# A nanobody interface on a bacterial heme NO-binding protein

## The target and its site

The target was a bacterial protein containing a heme NO-binding domain. The site was mostly helical, with acidic side chains around aromatic and aliphatic patches.

Target sequence: MKGAVFTELFDYVEDAHGPEFLQETIDAADLPTKGVYATTGTYPTSEMVSLVSVLSNSSGIAVPDLLRVFGEHLFGRFTVSYPALFEGCDDAFSFLASVENVIHMEVRKLYPDAELPTFETAVHTDTHLQLIYRSRRHMGDLCEGLIRGCLAHFEEEAVITRTTLEESPDSVIKFDIEKQPK

Starting nanobody: QVQLVESGGGLVQTGGSLRLSCAASGRTSIIKTMGWFRQAPGKEREFVSSIGWNIPKTFYANSVKGRFTISRDNAKNTVYLQMNSLKAEDTAVYYCAASDLLIWRPGYLAGFQYWGQGTQVTVSS

Predicted complex (target, then binder):
């Protein structure tokens, strides 16, 4: 997981609850990195799980729910930080279908060692997008959050249904995204 | 921009009840947390209660637990504060607040970006 993702979580926690609470969260997580991340560095997803677990204990909100909230926020950050990646996309389905063949290809050019989830588009109609998510990192809740953030960016409403196809060695999840008629 | 309008304030006797309402308008899709704060004359604004918008987790200041209940109606973009067993120390201007972030730590005002004009609650003995 890129250090930029950890830095975005830290900015979120600081903006919501202040710098003292952020430091308390980092200390309680007892991280190998001590909460020091280089933006372009790569770090274990276990440190993200540790941080979110501390937040879960503090809030009484389940880890999956926090990951979905953070994923939605993180997508909004991508629209500000990487506006060029959104050029030529008019809707959420077109953007999401382009992730594997366009977005991930650009990321791999910049970061050849990047471990990225893979996406396969199995269905793409005006009202139904079906994505097959595969990752060794088991971050399906964060991925769902990113999908929700994408829908919100394009001002679209949809129902997201998840089906677990495989849990090990990889997490394989089918996302069915169905638009509601206006 | 999000606009917040409070209603339901007034004069009530000790032991009485009031229900405050806060209607949100504008870019309401960005709201992740709504809450209530209060300010008595000569005192700092203090946290009363909050609720997550899509995650309906509630939080209360210790001084109001068991007496106040926060709730939401997302179809109307409205948050309610049911205030029961009111005491003289509950007398204050009550402010509705909203954040584009999920918030659960009481008392951090800077996490809330949008504020209503306030509604007066007066508890007389």
């Amino acid at each position: 997981m890129k250090g930029a993702v950890f830095t975005e979580l830290f900015d979120y926690v600081e903006d919501a609850h202040g710098p003292e609470f952020l430091q308390e969260t980092i200390d309680a997580a007892d991280l190998p990195t001590k909460g020091v991340y280089a933006t372009t560095g790569t770090y274990p997803t276990s440190e993200m799980v540790s941080l979110v677990s501390v937040l879960s204990n503090s809030s009484g909100i389940a880890v999956p729910d926090l990951l979905r909230v953070f994923g939605e926020h993180l997508f909004g950050r991508f629209t500000v930080s990487y506006p060029a990646l959104f050029e030529g996309c008019d809707d959420a389905f077109s953007f999401l279908a382009s992730v594997e063949n366009v977005i991930h290809m650009e990321v791999r050019k910049l970061y050849p060692d990047a471990e990225l989830p893979t996406f396969e588009t199995a269905v793409h109609t005006d009202t139904h997008l079906q994505l097959i998510y595969r990752s060794r990192r088991h971050m399906g809740d964060l991925c769902e959050g990113l999908i929700r953030g994408c829908l919100a960016h394009f001002e679209e409403e949809a129902v997201i249904t998840r089906t677990t196809l495989e849990e090990s060695p990889d997490s394989v999840i089918k996302f069915d995204i169905e638009k509601q008629p206006k | 921009q999000v606009q917040l309008v409070e209603s339901g304030g007034g004069l009530v006797q000790t032991g009485g009840s009031l229900r405050l309402s806060c209607a949100a308008s504008g870019r309401t899709s960005i709201i992740k947390t709504m809450g209530w704060f209060r300010q008595a004359p000569g005192k700092e604004r203090e946290f009363v209660s909050s609720i997550g918008w899509n995650i309906p987790k509630t939080f209360y200041a210790n001084s109001v637990k068991g007496r106040f209940t926060i709730s939401r109606d997302n179809a109307k973009n409205t948050v309610y504060l049911q205030m029961n067993s009111l005491k003289a120390e509950d007398t204050a201007v009550y402010y509705c607040a909203a954040s584009d972030l999920l918030i659960w730590r009481p008392g951090y005002l800077a996490g809330f970006q949008y504020w209503g004009q306030g509604t007066q609650v007066t508890v007389s003995s």

Structures and effects on binding were all computed, and none was measured. Residues are numbered sequentially along each chain, without an antibody numbering scheme.

At the start, the binder's CDR3 lay across target Y12, D15 to G18 and F21, reaching L55, S58 and S59. CDR2 rested on target G60, I61 and D65, while K32 of CDR1 paired with target E72. Each step swapped binder residues in the template, the best design up to that point.

## The rim at target I61, E24 and E72

Step 1 swapped I to R at position 55 and I to H at position 103, and scored far below the template. The isoleucines had touched target I61 and D65, and target A16, respectively. The variant could not be placed reliably. Polar replacements may have suited these partly nonpolar patches poorly, but their effects could not be separated.

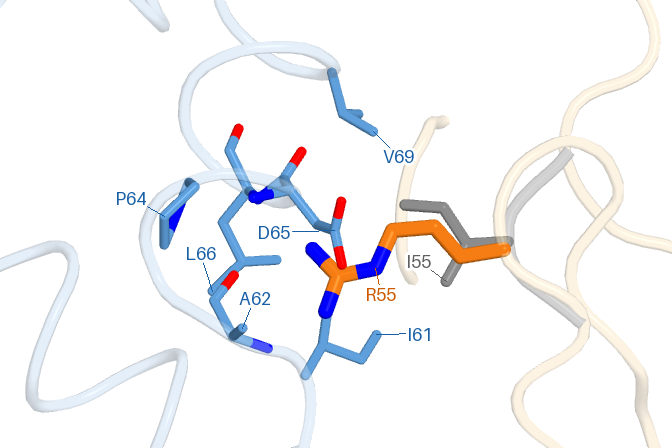
I to R at position 55, overlaid on the template's pose near target I61, D65 and V69, with the old side chain gray, the new one orange and target residues blue. These views use one predicted model apiece and draw its polar contacts as dashes; the description keeps to bonds found in a majority of the models.

In step 2, K to H at position 32 and G to F at position 52 left predicted binding unchanged. Position 32 gave up its salt bridge to target E72 and settled against V69. F52 reached target I61, which binder I55, K57 and L102 stopped touching, and L102 gained a backbone hydrogen bond to target H17. Gains and losses may have cancelled, and neither swap was kept.

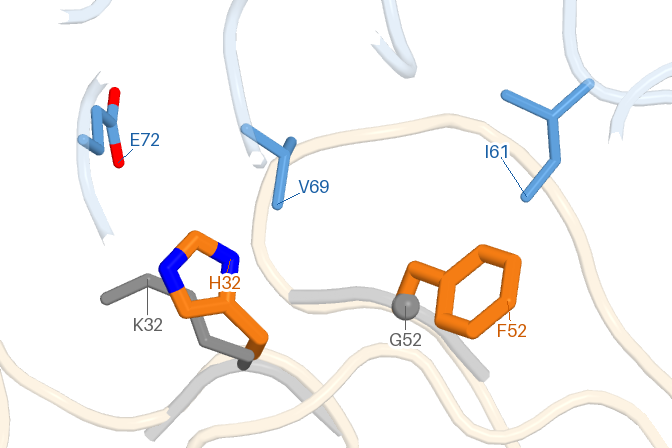
K to H at position 32 and G to F at position 52, with target I61, V69 and E72.

Step 3, R to K at position 105, was predicted to be neutral and was not retained. Lysine preserved the packing on target H17 and F21 and the backbone hydrogen bond to H17, but lost the salt bridge to E24. That charge pair apparently mattered little.

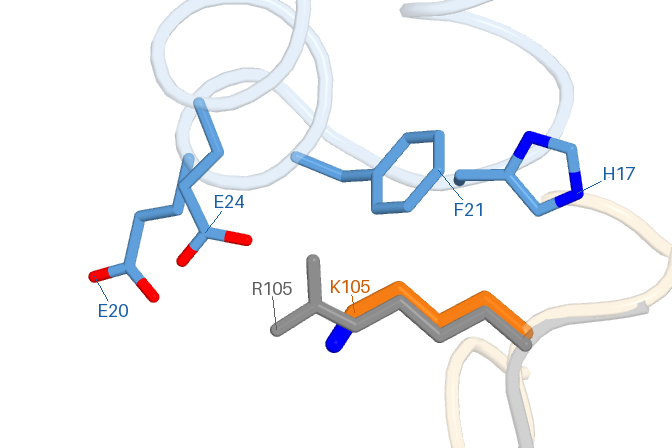
R to K at position 105, with target H17, F21 and E24.

Step 4 combined K to H at position 32, N to R at position 54 and L to Y at position 101, and predicted binding was stronger. H32 only grazed target V69 and E72, but R54 took over the E72 salt bridge from a position that had made no steady contact. Y101 covered target Y12, D15 and A16 as leucine had, adding a hydrogen bond to D15. Binder L102 gained a backbone bond to target H17, while I103 loosened from A16. Arginine and tyrosine both suit carboxylate partners, though neither could be credited alone. This became the template.

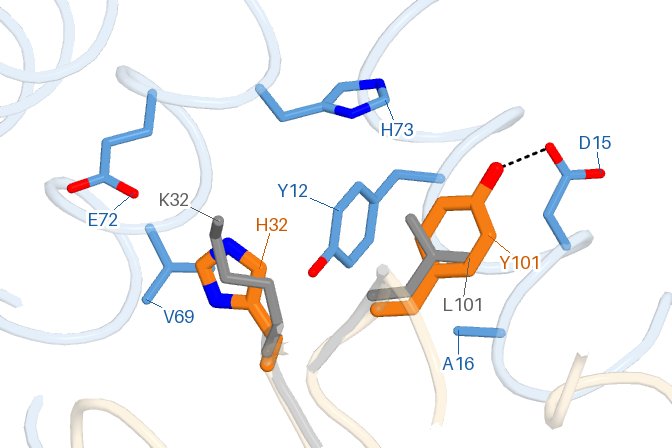
L to Y at position 101 and K to H at position 32, with target Y12, D15, A16, V69 and E72.

## The flanks of CDR2 and CDR3

Predicted binding was reduced in step 5 by Q to D at position 113, which was discarded. Neither residue touched the target steadily, and the only gain was binder H32 against target V69, so contacts did not explain the drop. Extra negative charge near an acidic site was one possible cause.

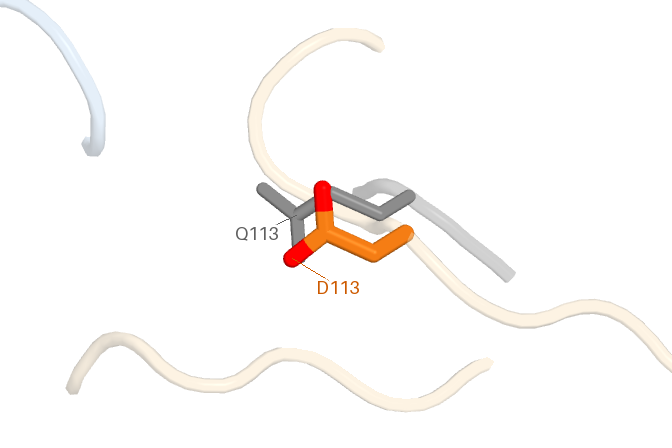
Q to D at position 113, with no target residue close enough to draw.

Step 6, I to Y at position 55 with D to S at position 100, was strongly disfavored by the calculation. No dependable complex emerged. I55 had sat on target I61 and D65, whereas D100 had only brushed Y12, making position 55 the likelier, though unproven, cause.

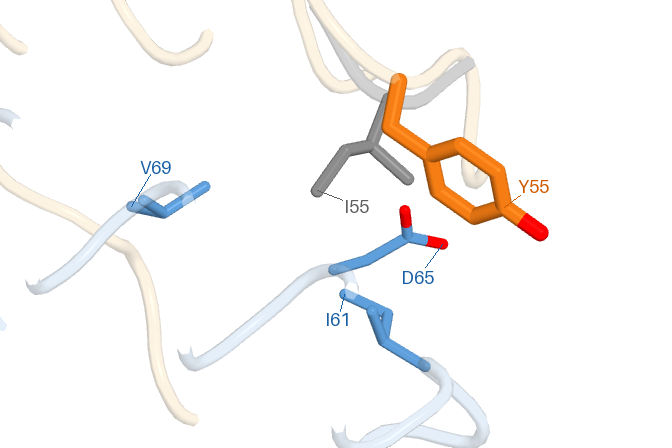
I to Y at position 55, overlaid on the template's pose near target I61, D65 and V69.

Step 7 swapped W to M at position 53 and F to W at position 112, and scored above the template, replacing it. Neither position held a steady target contact before or after. A backbone hydrogen bond to target H17 shifted from binder L102 to W104, and I103 drew away from H17. The contacts offered no clear explanation, although the loops may have been better supported.

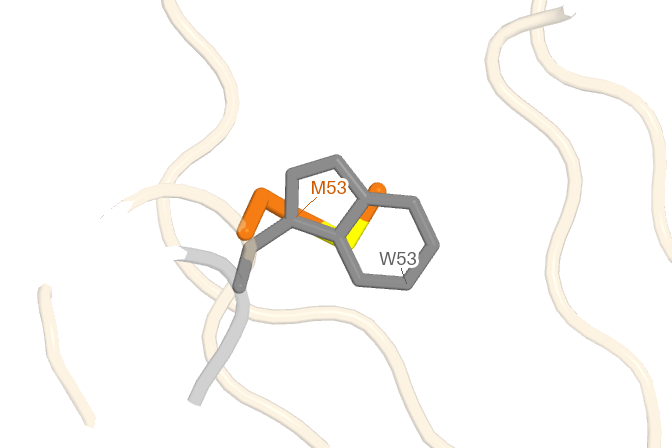
W to M at position 53, with no target residue close enough to draw.

In step 8, D to W at position 100 and A to H at position 110 were predicted to be neutral, and the template stayed. Old and new residues alike merely skimmed target Y12 and D15, respectively, so larger rings added no packing. Binder I55 lost contact with target V69, and Y108 with A16.

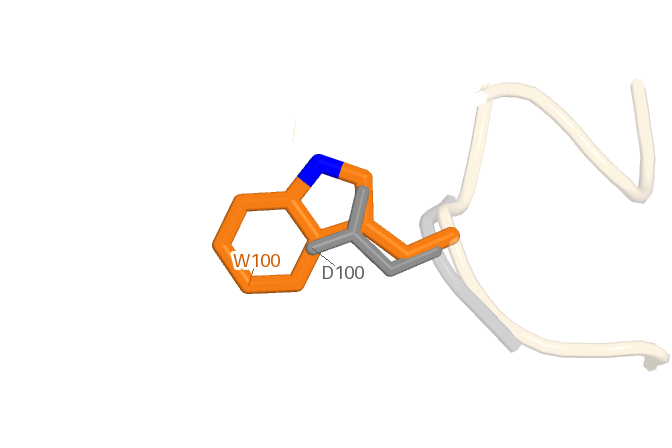
D to W at position 100, with no target residue close enough to draw.

G to L at position 111, in step 9, made predicted binding much weaker. Glycine had lain at the edge of target D15 and A16, and the leucine variant found no reliable placement. A protruding, branched side chain may have crowded this spot or distorted the loop.

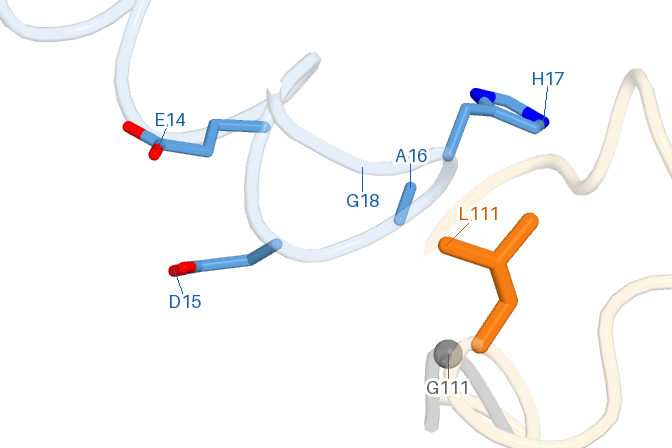
G to L at position 111, overlaid on the template's pose near target D15, A16 and H17.

## The packing surfaces at target I61 and H17

Step 10 swapped I to A at position 55 and R to S at position 105, and scored far below the template. I55 had covered target I61, D65 and V69, and R105 had lain along H17 and F21. With both shortened, the binding geometry was uncertain. Lost packing was a plausible cause, consistent with the long lysine being tolerated at 105.

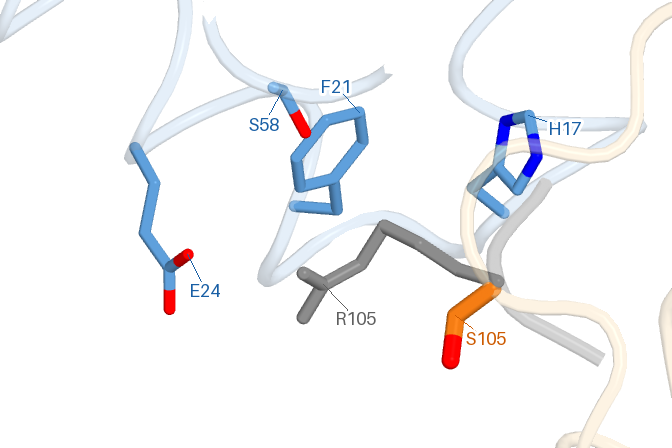
R to S at position 105, overlaid on the template's pose near target H17, F21 and E24.

Step 11 brought Y to F at position 101, I to P at position 103 and Y to H at position 108, together predicted to be highly deleterious. No trustworthy complex was obtained. Phenylalanine lacked the hydroxyl for bonding to target D15, and histidine offered a smaller ring to A16, H17 and G18. I103 had touched the target only lightly, but proline could have bent the loop between the hydrogen-bonding L102 and W104.

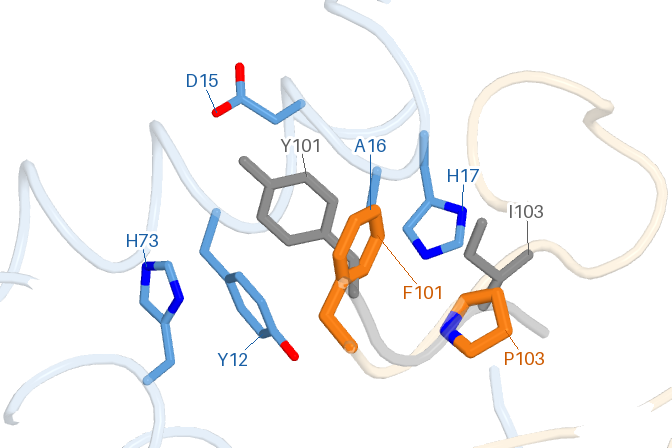
Y to F at position 101 and I to P at position 103, with target Y12, D15, A16 and H17.

Step 12, G to F at position 52 alone, improved predicted binding and gave the next template. Where glycine had made no steady contact, the ring lay on target I61, taking over from binder K57 and L102, while I55 left target V69. Binder H32 gained a hydrogen bond to target E72, and L102 regained its backbone bond to target H17, which I103 also touched again. An aromatic ring suits an isoleucine surface, but the neutral result of step 2 suggested that the benefit depended on the other residues present.

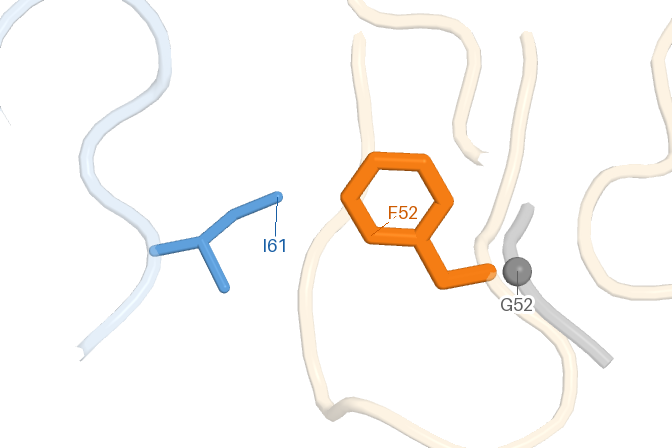
G to F at position 52, with target I61.

## CDR3 between target D15 and S59

In step 13, W to I at position 104 was disfavored by the calculation. Isoleucine still touched target H17, F21 and S59, but lost the contact with L55 and the hydrogen bond to S58. New hydrogen bonds, from its backbone to H17 and from binder K57 to the target S59 backbone, did not compensate. Tryptophan's reach and ring NH probably both helped, and it stayed.

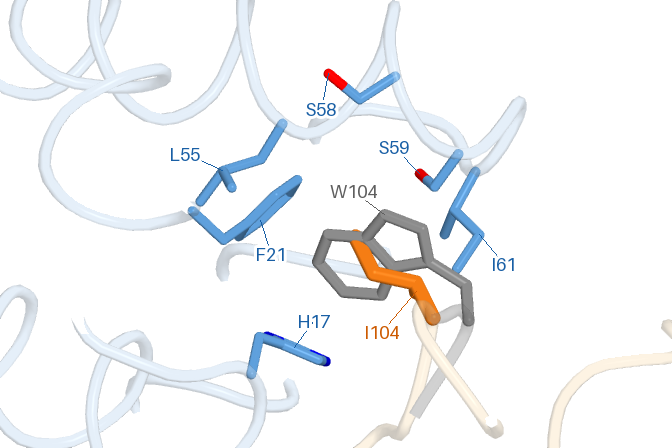
W to I at position 104, with target H17, F21, L55, S58 and S59.

Step 14 swapped R to H at position 54, Y to L at position 101 and G to P at position 111, and predicted binding was weaker. The salt bridge to target E72 and the hydrogen bond to D15 both vanished, although L101 kept its packing. The compact P111 met target A16, which binder I103 left. Losing the polar contacts gained in step 4 was a plausible cause, but proline might have contributed. The template stood.

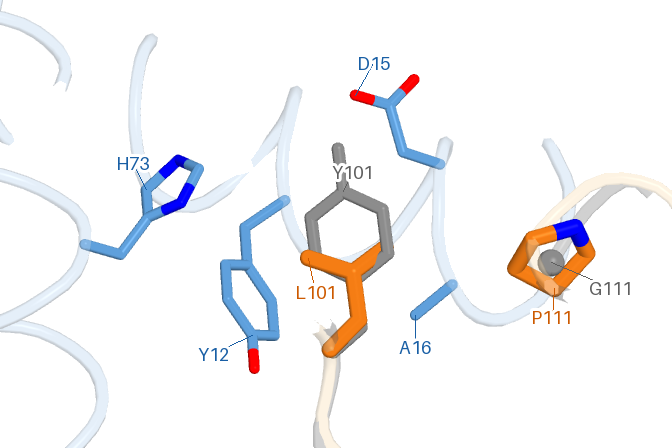
Y to L at position 101 and G to P at position 111, with target Y12, D15 and A16.

Predicted binding was unchanged by step 15, Y to F at position 108, which was not adopted. Both rings lay against target A16, H17 and G18, suggesting that the hydroxyl was dispensable.

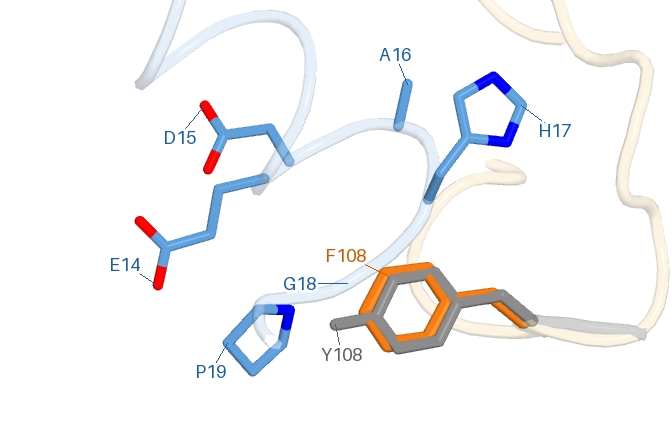
Y to F at position 108, with target A16, H17 and G18.

## The interface as a whole

The best design came from step 12 and scored far above the start, with a confidently predicted interface. It carried H32, F52, M53, R54, Y101 and W112 as its changes.

Final nanobody: QVQLVESGGGLVQTGGSLRLSCAASGRTSIIHTMGWFRQAPGKEREFVSSIFMRIPKTFYANSVKGRFTISRDNAKNTVYLQMNSLKAEDTAVYYCAASDYLIWRPGYLAGWQYWGQGTQVTVSS

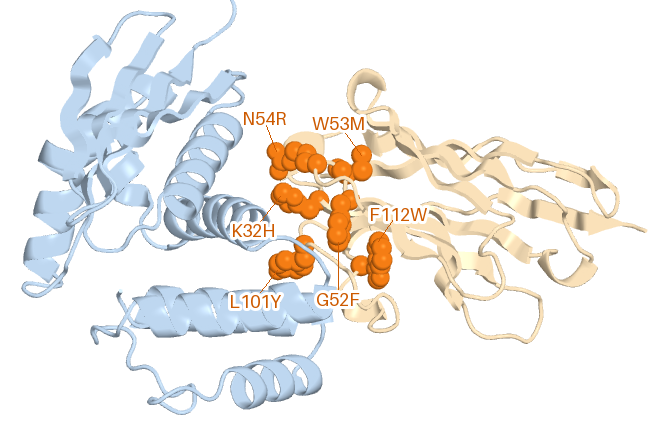
The final complex, with the target pale blue, the binder pale orange and changed side chains as orange spheres.

The predictions favored a CDR3 spread around target H17, with tryptophan at binder position 104 reaching target L55 and S58. They accepted arginine or lysine at 105 and tyrosine or phenylalanine at 108, with L102 supplying backbone hydrogen bonds. Tyrosine at 101 for target D15 and arginine at 54 for target E72 were favored as part of a group with H32. In that setting, and with M53 and W112 present, phenylalanine at 52 was favored against target I61.

The calculations argued against leucine at 111, aspartate at 113 and isoleucine at 104. Every variant that replaced I55 or I103 also scored far lower, though always alongside other swaps, so keeping both isoleucines was the cautious reading.